Designing a minibinder against a bacterial acylphosphatase

How can a small protein cover aromatic and aliphatic side chains while also satisfying the charged groups and backbone among them? That is the problem at this site on an acylphosphatase from unclassified Bdellovibrionales, where helices and loops form a mixed surface.

Target sequence: MKTTQYLLVYGRVQGVGFRYFTRNSAIHLGVTGWVRNLHDGRVELVAHGLPEILIKFKELLRRGPASAKVSSIEVQVVVTEQSMKEFEIREDGEALCLKK

Starting binder, 78 residues: SNFNLPAGLYEALREYQYAARVVKENAKTMPVEDIYRFLKSKGLKDDVILAALEDHKHLFSPKALRELIAAVRRRNQQ

The target's helices present Y20, F21 and L60 alongside the polar R19, R23, N24, S25, H28 and R63, while its loops supply G15, V16, G17 and P65. The binder meets them with its N-terminal loop, helix 1 and helix 3. All structures and binding changes here are calculated from modelled interfaces, not measured. Each mutant is built on and compared with the incumbent, the best design so far. Replacements always refer to binder residues.

1. What does F3Y do in the binder's N-terminal loop? Prediction: Binding is about unchanged. F3 rests against the target's L60 and R63, whereas tyrosine only grazes R63. Losing that packing costs little, which suggests it contributes little. The starting design remains the incumbent.

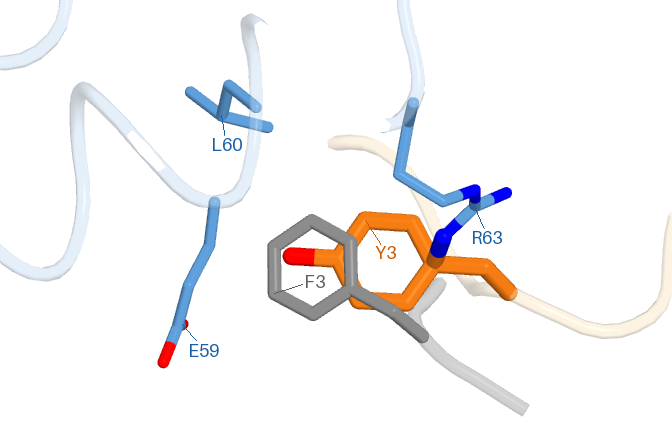
F3Y near target E59, L60 and R63, with the old side chain in gray, the new one in orange and target residues in blue. The close-ups each come from a single predicted structure, whose polar contacts are dashed; some don't hold up in repeat predictions, and the text doesn't count them.

2. How does A12G+L13K fare in helix 1? Prediction: The mutant is expected to be a far weaker binder. In the incumbent, A12 lies against target Y20 and N24, and L13 against F21 and P65; the mutant cannot be placed reliably. Glycine may loosen the helix, and lysine brings charge to a nonpolar patch, but their effects cannot be separated.

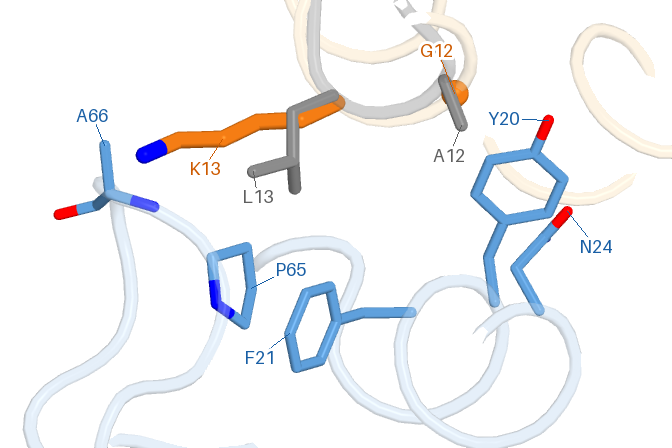
A12G+L13K laid onto the earlier design's pose, with target Y20, F21, N24, P65 and A66.

3. What follows from L9P, early in helix 1? Prediction: It comes out behind. Leucine contacts target N24 and L60, while proline meets F21, S25 and H28. Binder L5 and Y10 now reach L60, and Y10 also touches F21. The new contacts do not translate into a gain, perhaps because proline constrains the backbone unfavorably at this position.

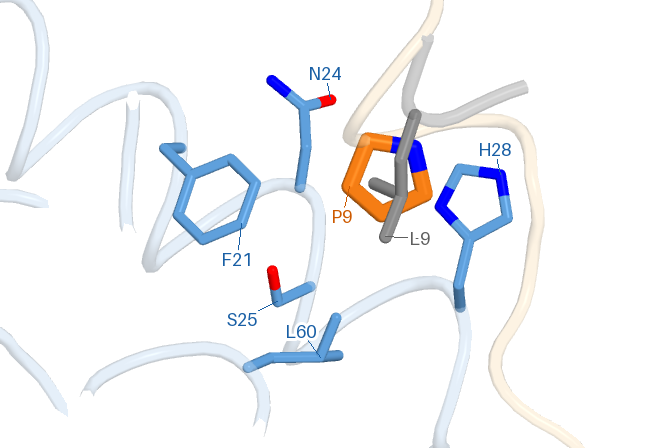
L9P with target F21, N24, S25, H28 and L60.

4. What about F3V+P6G, both in the N-terminal loop? Prediction: This mutant is far inferior by the score. F3 covers target L60 and R63 in the incumbent, and P6 sits against H28, but the mutant has no dependable binding arrangement. Trading rigid proline for flexible glycine could unsettle the loop, although the smaller valine may also contribute.

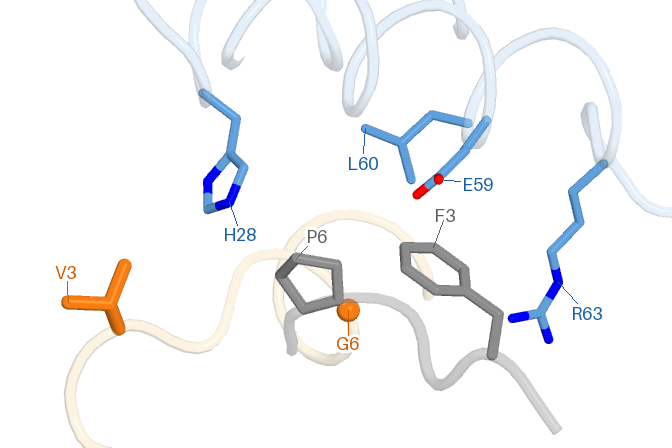
F3V+P6G laid onto the earlier design's pose, with target H28, E59, L60 and R63.

5. How does L5M+V48P, spanning the loop and helix 3, compare? Prediction: Binding is weaker. Position 5 moves from target R63 to F21, while P48 keeps valine's contact with Y20. Elsewhere, binder L9 loses L60 and L13 loses P65. Proline may distort helix 3, but either replacement could cause these shifts.

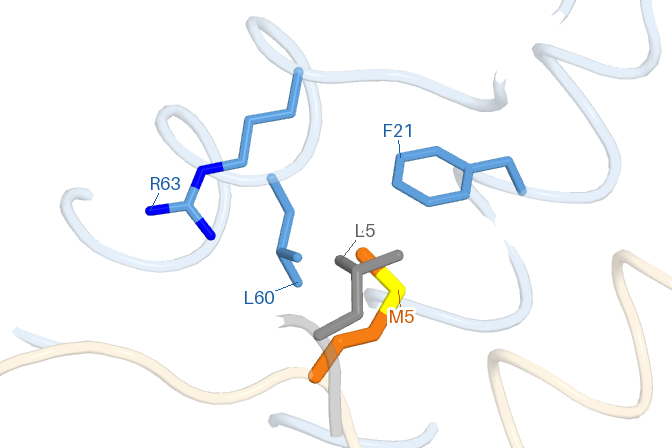
L5M with target F21, L60 and R63.

6. What happens with L13M alone in helix 1? Prediction: The mutant comes out far ahead. Leucine touches target F21 and P65, whereas methionine lies against both Y20 and F21. Its flexible, unbranched chain and polarizable sulfur plausibly fit these aromatic rings better while keeping the position nonpolar. L13M is carried forward in the new incumbent.

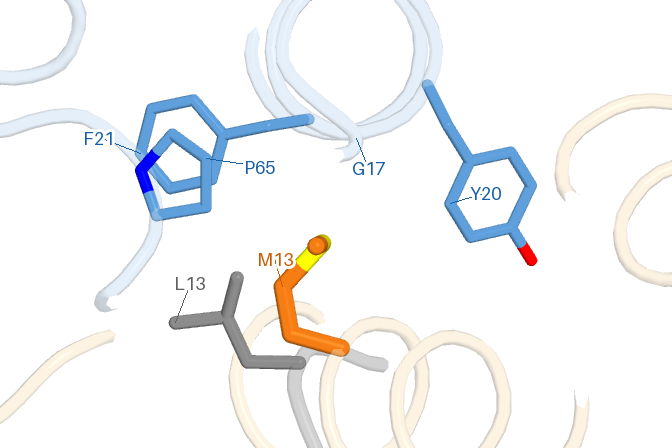
L13M with target G17, Y20, F21 and P65.

7. What is the effect of A12K+Y16H in helix 1? Prediction: Binding is much weaker. In the incumbent, A12 contacts target Y20, while Y16 covers V16, G17 and Y20 and hydrogen-bonds to the G17 backbone. The mutant's placement is uncertain. Lysine may crowd alanine's space, and histidine offers a smaller, more polar ring; either could matter.

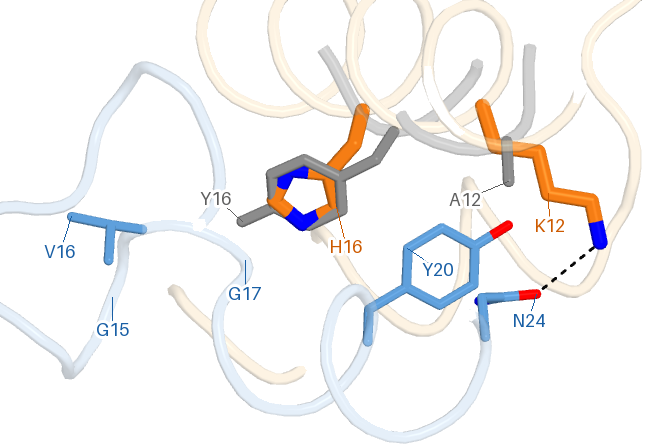
A12K+Y16H with target G15, V16, G17, Y20 and N24.

8. What does N4D do in the loop? Prediction: It is about level with the incumbent by the score. Asparagine has no persistent partner on the target, and aspartate only brushes R63. Opposite charges attract, but such a glancing, probably water-exposed encounter seems to offer little. N4 stays.

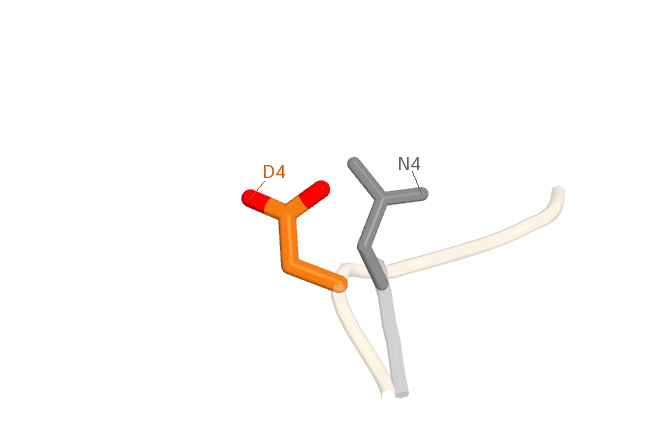
N4D, with no target residue close enough to be drawn.

9. How does the loop respond to N2S+P6N? Prediction: The mutant is expected to be a weaker binder. N2 skims target R63 and P6 rests on H28, but neither new residue holds a lasting contact. Losing proline's ring may cost both packing and rigidity, though this pair alone cannot establish that.

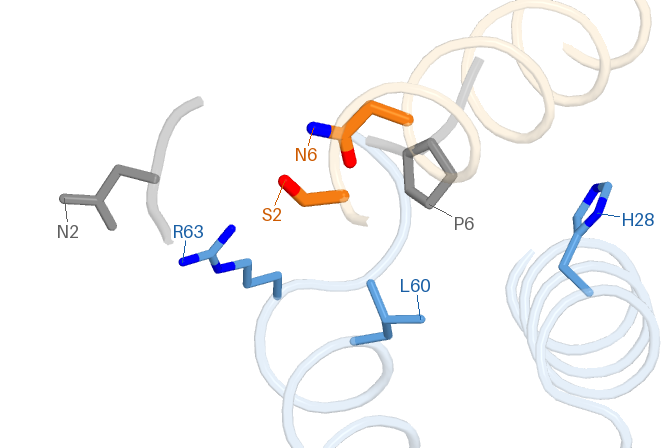
N2S+P6N with target H28, L60 and R63.

10. And N2S by itself? Prediction: Binding is essentially the same as the incumbent's. Serine again gives up the faint contact with target R63, without evident cost. This points to P6N as the likely cause of the previous mutant's decline. The incumbent keeps both N2 and P6.

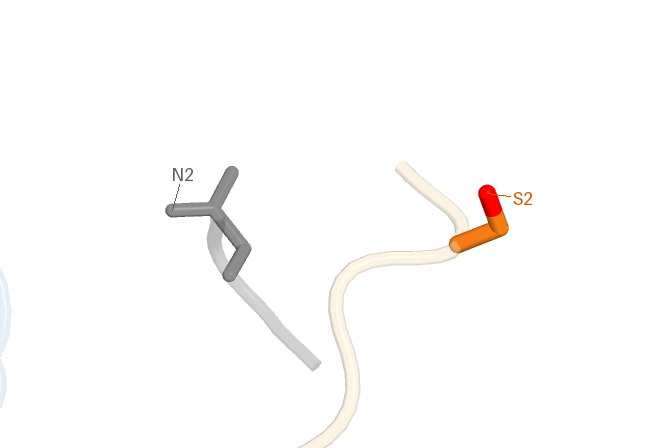
N2S with the old binder laid onto the new pose and no target residue close enough to be drawn.

11. What does L9Y do in helix 1? Prediction: It falls far behind. In the current incumbent, L9 nestles among target F21, N24, S25 and L60. With tyrosine, no trustworthy arrangement of the complex emerges. A large, rigid ring is probably too bulky for this enclosed spot.

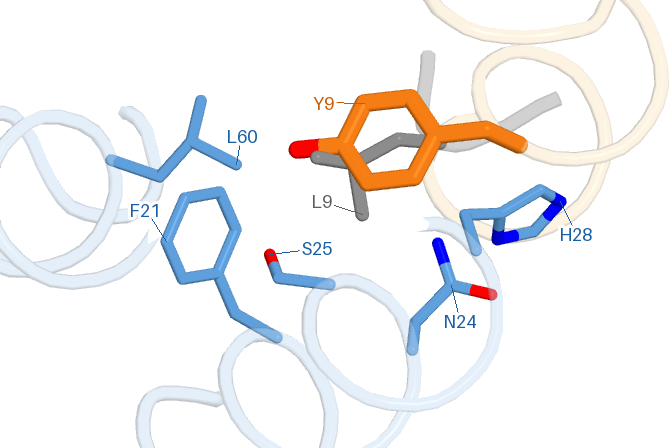
L9Y with target F21, N24, S25, H28 and L60.

12. How does F3M compare in the loop? Prediction: The two designs come out roughly even. F3 now only grazes target R63, and methionine settles against it more fully, with no clear benefit. As with tyrosine, this peripheral position appears tolerant, and F3 is retained.

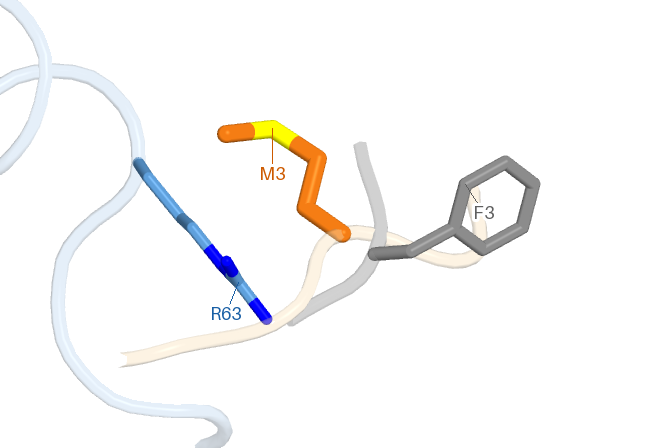
F3M with target R63.

13. What comes of L9V in helix 1? Prediction: It is superior by the score. Leucine contacts target F21, N24, S25 and L60; valine keeps F21 and reaches H28, while binder A12 regains N24. A compact nonpolar side chain may let the helix seat better, without tyrosine's bulk or proline's backbone constraint. L9V joins L13M in the incumbent.

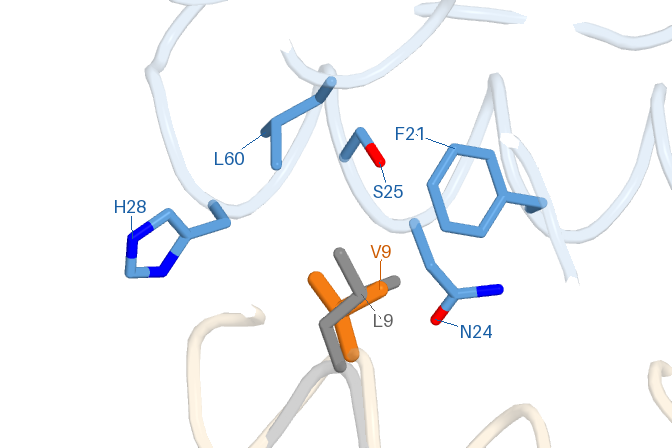
L9V with target F21, N24, S25, H28 and L60.

14. How does Y16W+A51Q, spanning helices 1 and 3, fare? Prediction: This mutant is expected to be a stronger binder. Tryptophan still covers target V16, G17 and Y20, though tyrosine's hydrogen bond to the G17 backbone disappears. Glutamine keeps alanine's contact with Y20 and extends to I89. Binder D47 gains a hydrogen bond to Y20, while V9 loses H28. Broader coverage may outweigh the losses, but neither replacement can be credited alone. Both are carried forward.

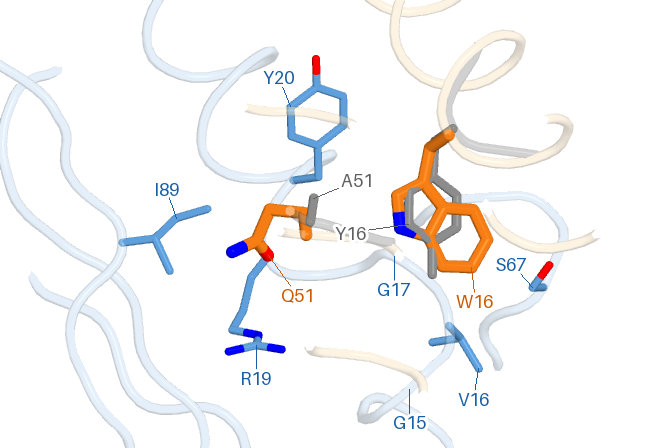
Y16W+A51Q with target G15, V16, G17, R19, Y20, S67 and I89.

15. What about G8P+L50I, also in helices 1 and 3? Prediction: Binding is stronger. G8 has no lasting target contact, whereas P8 lies against H28. Neither leucine nor isoleucine at position 50 engages the target steadily. Binder P6 gains L60, and V9 loses a contact with N24. Proline is often accommodated at the start of a helix and may stiffen this one, although an indirect effect of I50 cannot be excluded. Both enter the incumbent.

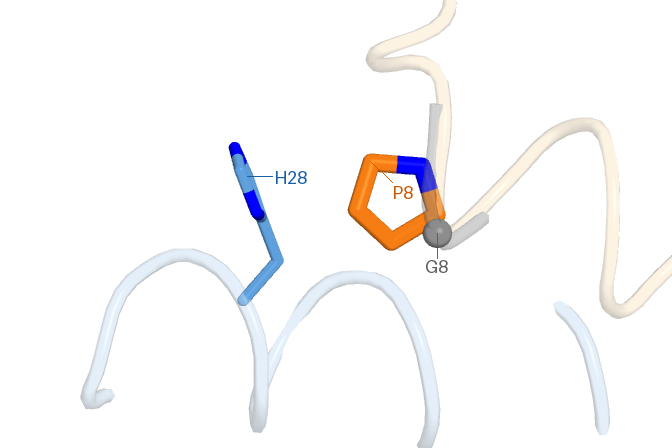
G8P with target H28.

16. What does M13N do in helix 1? Prediction: The mutant is far inferior by the score. Methionine now spans target G17, Y20, F21 and P65, but asparagine retains only P65. Binder W16 picks up G15, while P6 loses L60. A short polar amide probably cannot fill this nonpolar space, so M13 stays.

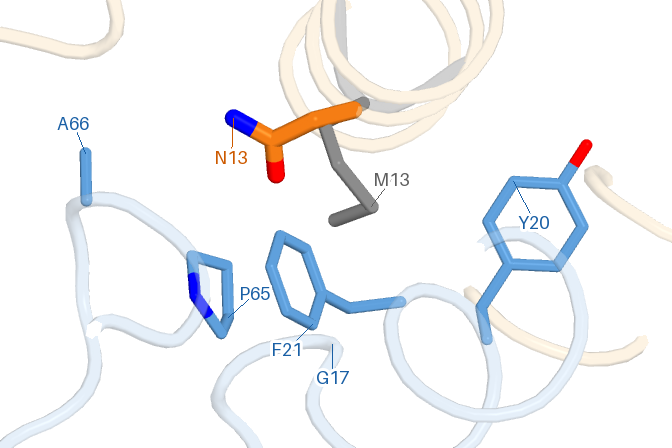
M13N with target G17, Y20, F21, P65 and A66.

The best design overall is mutant 15, carrying G8P+V9 in place of the original G8 and L9, along with L13M+Y16W+L50I+A51Q. Its predicted binding is far stronger than the starting design's, and its interface is modelled with confidence.

Final sequence: SNFNLPAPVYEAMREWQYAARVVKENAKTMPVEDIYRFLKSKGLKDDVIIQALEDHKHLFSPKALRELIAAVRRRNQQ

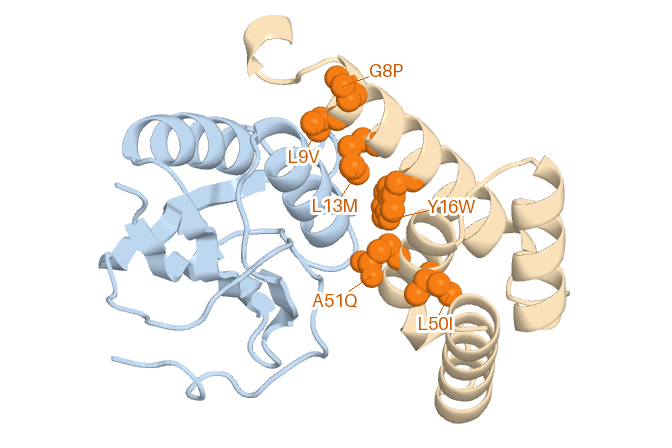
The whole final complex, with the target in pale blue, the binder in pale orange and side chains that differ from the start as orange spheres.

What does this target want from a binder? The predictions favor close nonpolar packing around its Y20 and F21. Binder position 13 does best with flexible methionine, and position 9 with compact valine. Small A12 fits against target Y20 and N24, while the large aromatic W16 covers V16, G17 and Y20, its benefit seen only together with Q51. Binder L5 adds packing on F21, and the prolines at 6 and 8 meet H28.

Helix 3 completes the modelled interface. Binder D47, V48 and Q51 flank target Y20, and Q51 reaches I89. Salt bridges join binder D47 to target R23, D55 to R19 and K57 to D92, with D55 also hydrogen-bonding to the G17 backbone. These charged positions are never varied, so their individual value is unknown.

The predictions argue against a short polar residue at binder position 13, tyrosine or proline at 9, and removing P6. Lysine at 12 or 13, glycine at 12, histidine at 16 and proline at 48 also warrant caution, though each appears only in a paired replacement. Single changes at positions 2 to 4 make little predicted difference, so the fit around the target's aromatic pair deserves attention first.